The target was a HIRAN domain-containing protein from Bacillales, possibly just one domain of it. The site was a face of strands and adjoining loops, where aromatic and aliphatic side chains lay among polar and charged ones.

Target sequence: MLSFFKSLFKSTNEPREESISYRKTIDIEQFRQYQTSVAGITFENLDGSSRELIASRCRYGQKLLLTREPENPHDSKAVKILTQDGQQLGYLDKKEASDMQALLKGTSKTFSHVEAYFLEFTEFENDKGKLIPSCEICIRKYYKNKY

Starting binder, a helical minibinder of 66 residues: QRRRRESEELNQASQELWRAFKALGLEGNREYVQLHKEFFDAAQDGDQEAMAEAVDGMIDLLERHQ

The predicted pose of the binder on its target:
């Protein structure tokens, strides 16, 4: 099976083209879905744990938690991204976190709940030879009523 | 041990399929999105048979688009 996959993927895994780099929101009857990057992946958590190390141990499709942090002294709308055992990967960016408030409080008129899933943690080399980490997750917002 | 290795292979296969569908601009294909959701649900439940079924469906779908 794996060797068949590698043969199949070799024929379909061409280098990324400029047109494929755009992120896209997928909207179907059941949910709206998009990919987003974890903000703050390069920082340490308050307990000293490494967010990059935590991300490197996550597996594709692993379910994540989105948790409001109203006590945050810098942004009361901050939303943490956690593994299910409570290890923090980072935050949603400021706009996403603000837009997510009603859903996470249970007051959204559009969405019933949200799921988040780990996609990948990668490093790519910039022009100066420095490795730049990227942690990507899937956000899936379920519609409250199909009608 | 073999079951654990098989689960890890299914996760890897699904991730490679995700990259392939993205590279082809098919990450929004309705059938793929449903199979992708089924894989994540099965993985969350530890249901290796359902994971394998979703992966097989994704392979079949990818082959139909080639």
């Amino acid at each position: 099976m794996l060797s068949f996959f590698k043969s199949l993927f070799k024929s379909t895994n061409e280098p990324r083209e400029e047109s494929i780099s755009y992120r896209k929101t997928i909207d179907i009857e059941q949910f709206r879905q998009y990919q987003t990057s974890v903000a703050g992946i390069t920082f340490e958590n308050l307990d000293g744990s490494s967010r990059e190390l935590i991300a490197s141990r996550c597996r594709y499709g692993q379910k994540l938690l989105l948790t409001r942090e109203p006590e945050n002294p810098h942004d009361s709308k901050a939303v943490k991204i956690l593994t299910q055992d409570g290890q923090q990967l980072g935050y949603l960016d400021k706009k996403e976190a603000s837009d997510m408030q009603a859903l996470l409080k249970g007051t959204s008129k559009t969405f019933s709940h949200v799921e988040a899933y780990f996609l990948e943690f990668t490093e790519f080399e910039n022009d100066k030879g420095k490795l730049i980490p990227s942690c990507e997750i899937c956000i899936r917002k379920y519609y409250k009523n199909k009608y | 041990q073999r079951r654990r290795r098989e689960s890890e292979e299914l996760n890897q296969a699904s991730q490679e399929l995700w990259r392939a569908f993205k590279a082809l601009g098919l990450e929004g294909n309705r059938e793929y999105v449903q199979l992708h959701k089924e894989f994540f649900d099965a993985a969350q439940d530890g249901d290796q048979e359902a994971m394998a079924e979703a992966v097989d469906g994704m392979i079949d779908l990818l082959e139909r688009h080639q």

All structures described here, and every gain, loss or tie, came from computation and not from measurement.

The binder's first two helices made most of the contacts. Its S14, Q15, W18, H36, F39 and F40 surrounded target Y60, while its V33 and K37 rested against target F31. Each round applied swaps to the current lead, initially this design.

Round 1 combined E27→R, V33→F and K37→Q, and the modelled interface deteriorated sharply. The original side chains had reached target K24, I26, F31, R140 and Y142, but the variant could not be placed reliably. Charge repulsion near K24 or crowding near F31 were possible causes, though no single swap could be blamed.

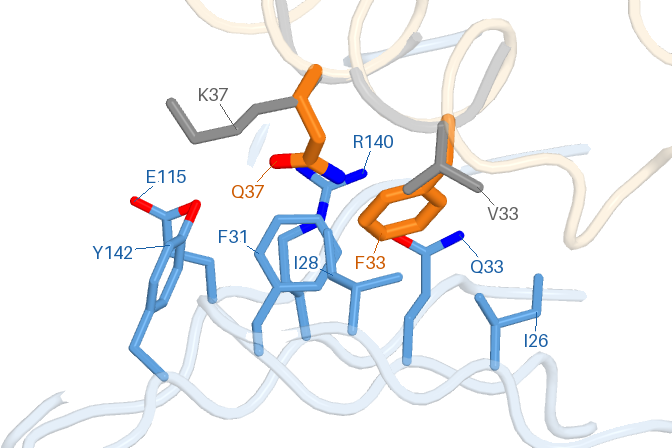
V33→F and K37→Q overlaid on the earlier pose near target I26, F31, R140 and Y142, with old side chains gray, new ones orange and target residues blue. Here and below, any dashes link polar atoms that lie close in one sampled model; only those that persist from model to model count as bonds in the text.

In round 2, M58→I in the third helix was expected to hurt badly. Neither side chain kept steady contact with the target, yet the binder shifted. Its S7 and N11 engaged target R59, while its Q15 lost a hydrogen bond to the backbone of target L119. The branched isoleucine may have altered how the helices fitted together.

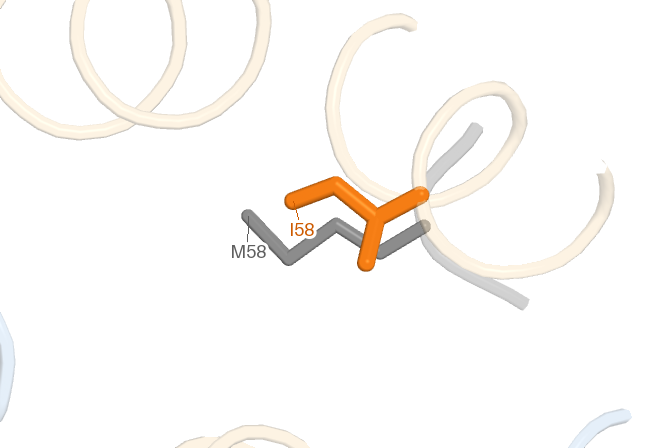
M58→I, with the old binder overlaid on the new pose and no target residue close enough to draw.

Round 3 brought G28→M, I59→V and L62→W, which left the modelled interaction about level. The methionine reached target K24, I26 and Q35, where glycine had only grazed I26. The valine traded target F4 for F5, and the tryptophan loosened the contact with target L8. The pose shifted with no net benefit, so the current lead stayed.

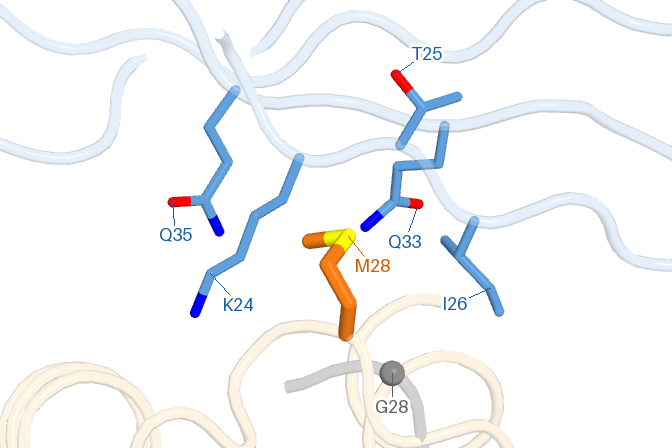
G28→M beside target K24, I26 and Q35.

With K37→D in round 4, the modelled interaction got much weaker. Lysine had lain against target F31, R140 and Y142. Aspartate kept the first two and formed a salt bridge with R140, but no longer reached Y142. The lysine's long hydrocarbon stem apparently mattered more than charge pairing.

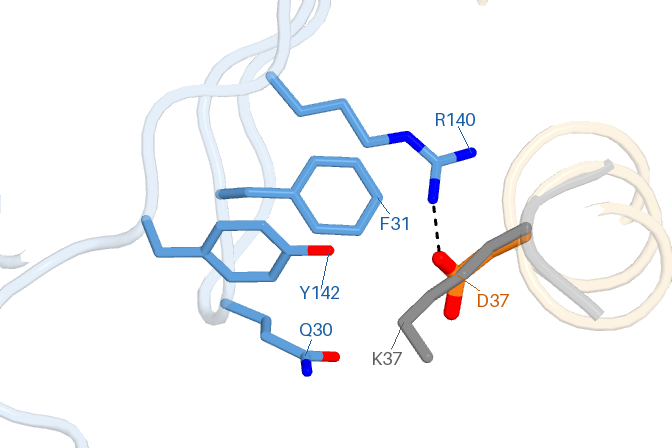
K37→D among target F31, R140 and Y142.

Round 5 tried E16→I, K37→R and F40→L, a set expected to hurt considerably. The isoleucine settled against target F5, but the pose shifted, the arginine missed target Y142, and the leucine gave up target Y60 while keeping G61 and Y117. The missing Y142 contact echoed the previous round, although these swaps could not be judged separately.

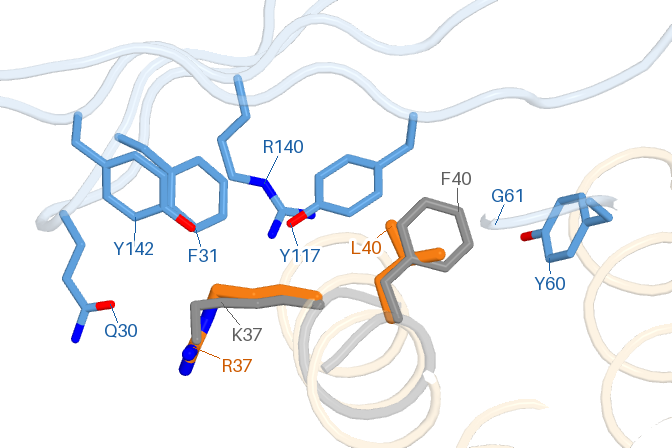
F40→L and K37→R near target F31, Y60, Y117, R140 and Y142.

After L17→E, K22→L and I59→V in round 6, the modelled interface deteriorated severely. The binder took a different pose. Position 17, previously without a steady partner, brushed the area around target F31. Position 22 moved from near target Q35 to G61, and position 59 left target F4 for the fringe of R23. Exchanging greasy and charged residues on the first helix may have changed which face it presented.

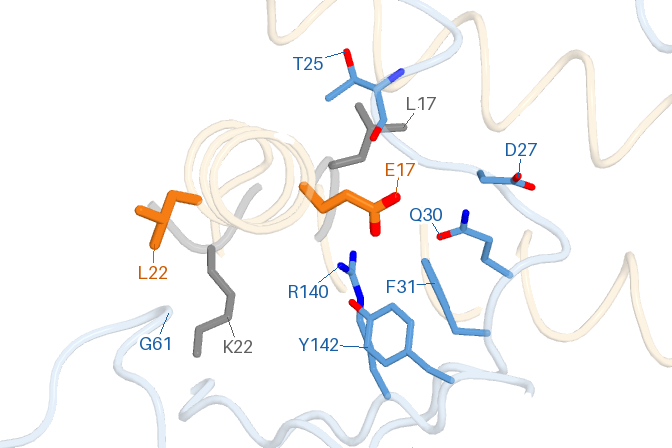
L17→E and K22→L, with the old binder overlaid on the new pose, near target F31, G61, R140 and Y142.

Round 7, E27→D, made no appreciable difference to the modelled interface. The shorter acid turned a simple contact with target K24 into a salt bridge. Exposed ion pairs often contribute little because water competes for both partners, which may have applied here.

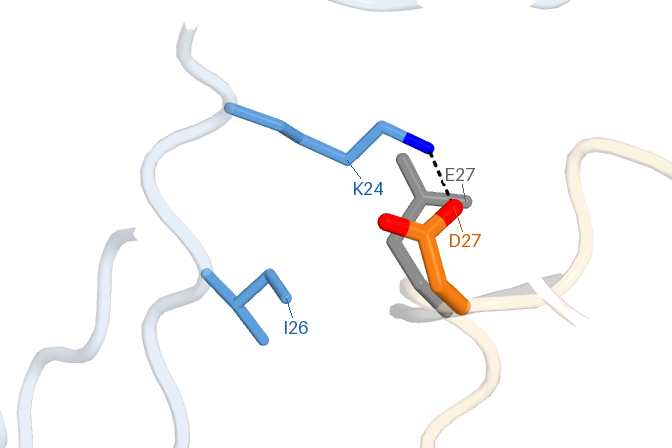
E27→D next to target K24 and I26.

Round 8 put E27→W at the same loop position, and the modelled interaction got far weaker. Tryptophan left target K24 for Y22 and Q35. Since aspartate had been tolerated, this position seemed to suit a modest acidic side chain better than a bulky ring. The starting design remained the current lead.

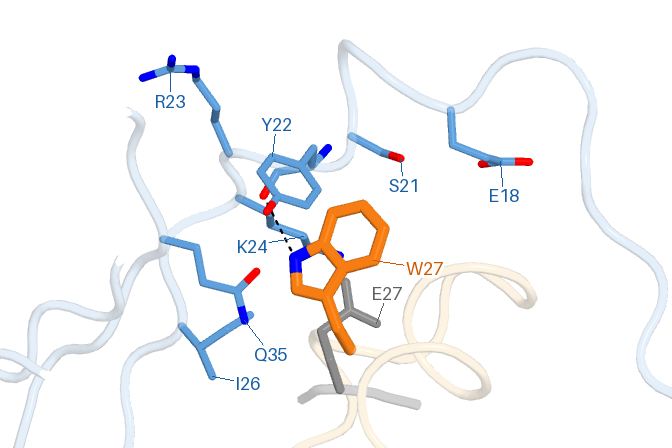
E27→W near target Y22, K24 and Q35.

In round 9, N11→S was expected to help. Asparagine had skimmed target R59 and Y60, whereas serine skimmed only Y60, and binder F40 gained contact with target C138. A smaller residue may have let the helices seat more closely. This variant became the current lead.

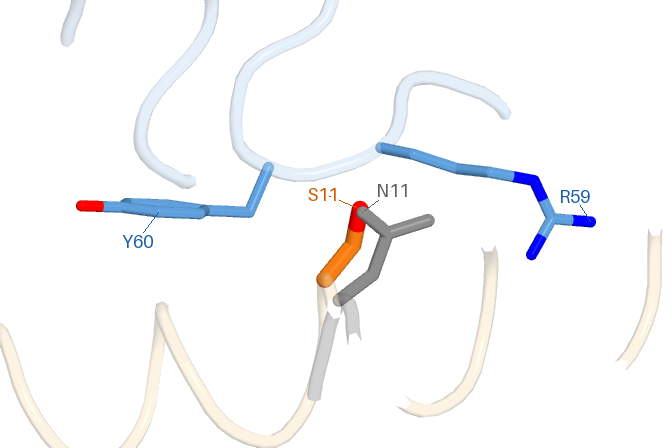
N11→S beside target R59 and Y60.

With W18→Y in round 10, the modelled interface deteriorated. Tryptophan had spanned target Y60, L119 and E120. Tyrosine lost E120, touched target Q35 and hydrogen-bonded to target E136, which also paired with binder K22. As the pose shifted, however, binder F40 lost target C138 and binder Q44 lost target K63. The broader indole ring probably held a better position.

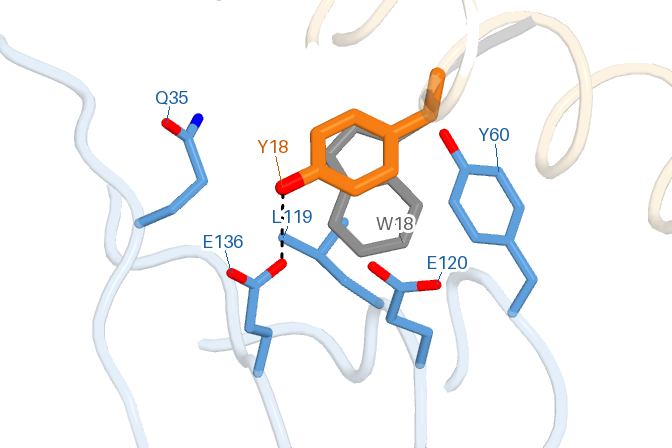
W18→Y, with the old binder overlaid on the new pose, among target Q35, Y60, L119, E120 and E136.

Round 11 tested E8→L, and the modelled interaction held steady. Leucine still leaned on target R59 but could not keep the salt bridge, while binder A13, L17 and L62 picked up contacts with target F5 or F9. Either the bridge was worth little or these additions offset it. The swap was not kept.

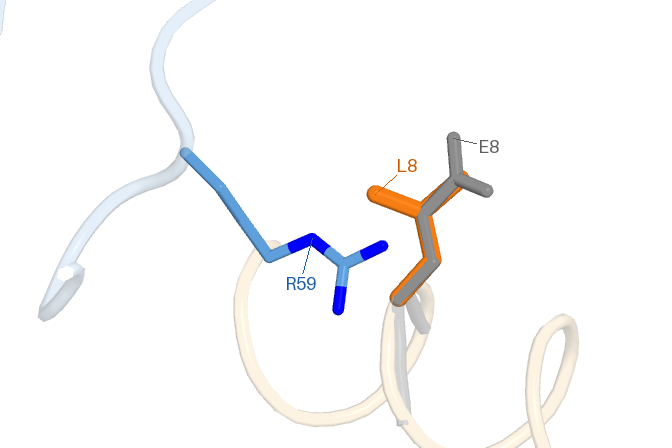
E8→L beside target R59, with the old binder overlaid on the new pose.

V33→Q, in round 12, was expected to hurt. Valine had touched target I26 and F31. Glutamine kept I26 and hydrogen-bonded to the target's own Q33, but lost F31, and binder E27 moved from target K24 to I26. The polar bond appeared to be poor compensation for nonpolar contact with the ring.

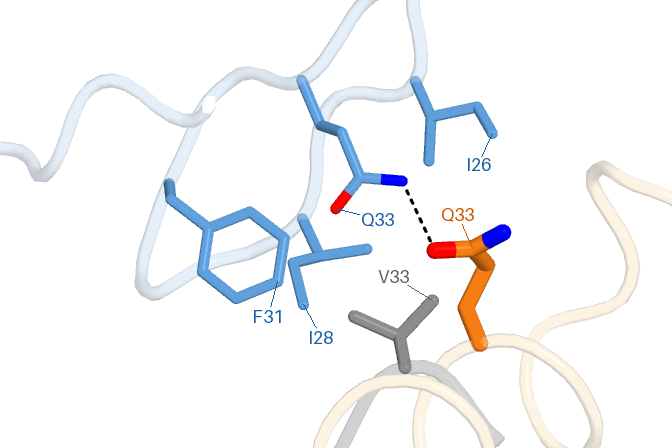
V33→Q among target I26, I28, F31 and Q33.

Round 13 combined E9→M, Q12→D and S14→A, and the modelled interface improved. Positions 9 and 12 had no steady partner before or after, and alanine sat against target Y60 as serine had. Binder A13 gained target F5, while binder E27 lost target K24. These contacts did not readily explain the gain, though alanine and methionine both favor helices. All three swaps entered the current lead.

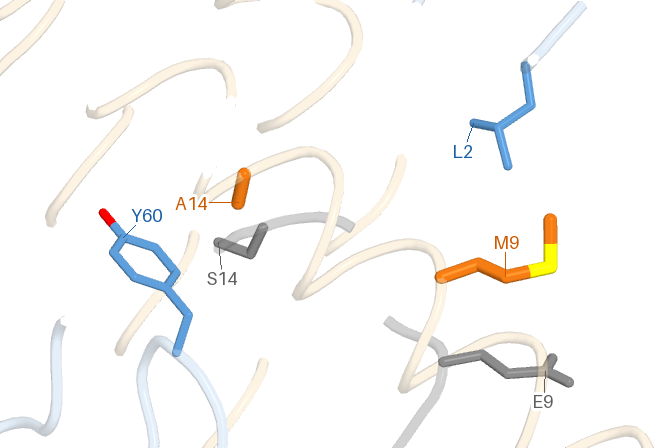
S14→A and E9→M, with target Y60 and L2.

With H36→Q in round 14, the modelled interaction got stronger. Histidine had hydrogen-bonded to target Y60 alone, whereas glutamine bonded to both target Y60 and Q33. Its flexible amide, able to donate and accept, seemed to add a partner without sacrificing one. This swap was carried forward too.

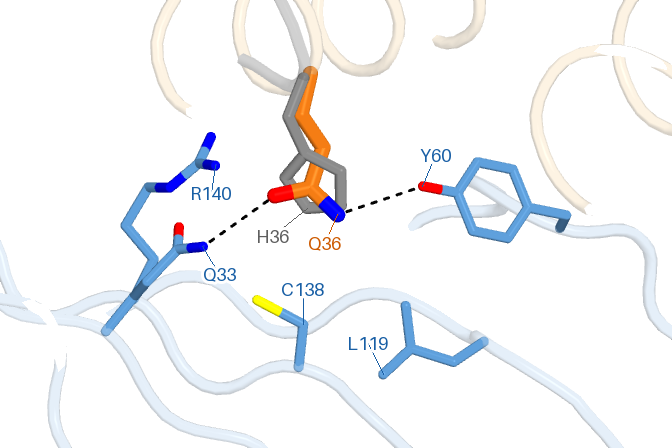
H36→Q near target Q33 and Y60.

Round 15, F40→V, was expected to be roughly neutral. Phenylalanine had covered target Y60, G61, Y117, C138 and R140, and valine retained only G61 and Y117. The contacts did not explain that tolerance, which also cautioned against blaming F40→L alone for round 5. Phenylalanine stayed.

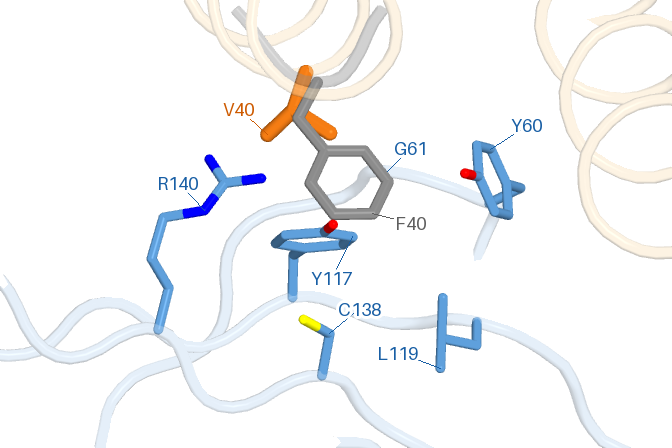
F40→V near target Y60, G61, Y117, C138 and R140.

In round 16, Q44→N left the modelled interface essentially as good as before. Asparagine kept the contact with target K63 and added hydrogen bonds to the target backbone at G61 and K63. These may merely have replaced bonds to water, and the swap was not adopted.

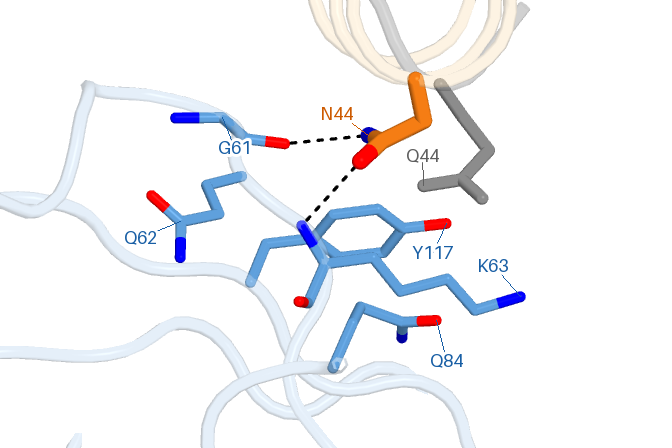
Q44→N beside target G61 and K63.

The best design overall was the one from round 14, carrying E9→M, N11→S, Q12→D, S14→A and H36→Q. Its interface was confidently modelled, and its predicted interaction was far better than that of the start.

Final sequence: QRRRRESEMLSDAAQELWRAFKALGLEGNREYVQLQKEFFDAAQDGDQEAMAEAVDGMIDLLERHQ

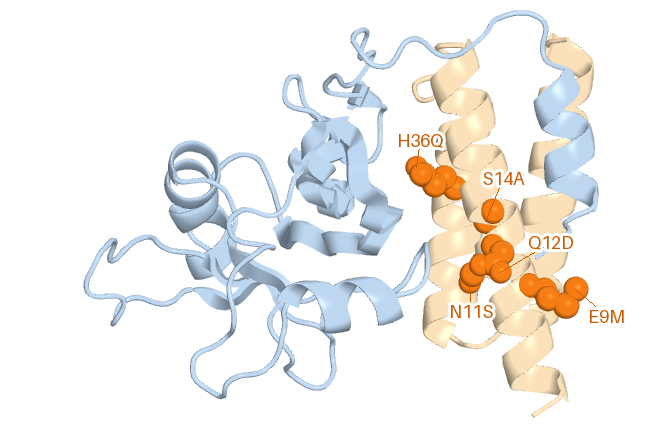
The final complex, with the target pale blue, the binder pale orange and side chains that differ from the start as orange spheres.

For this target, the predictions favored a binder that enclosed target Y60 with two helices. That meant small residues at binder positions 11 and probably 14, a broad tryptophan at 18, and a glutamine at 36 linking target Y60 and Q33. Binder position 40 accepted either phenylalanine or valine. Against target F31, they favored a compact nonpolar residue at binder position 33 and a lysine at 37 that also reached target Y142. Binder Q15, R19 and F39 contacted target L119, E120 and Y60 respectively, but were never varied.

Binder positions 8 and 44 were more forgiving, as was 27 while it stayed acidic. The predictions argued against a bulky ring at 27, isoleucine in place of M58, and giving up nonpolar contact at 18, 33 or 37 for a new hydrogen bond or salt bridge.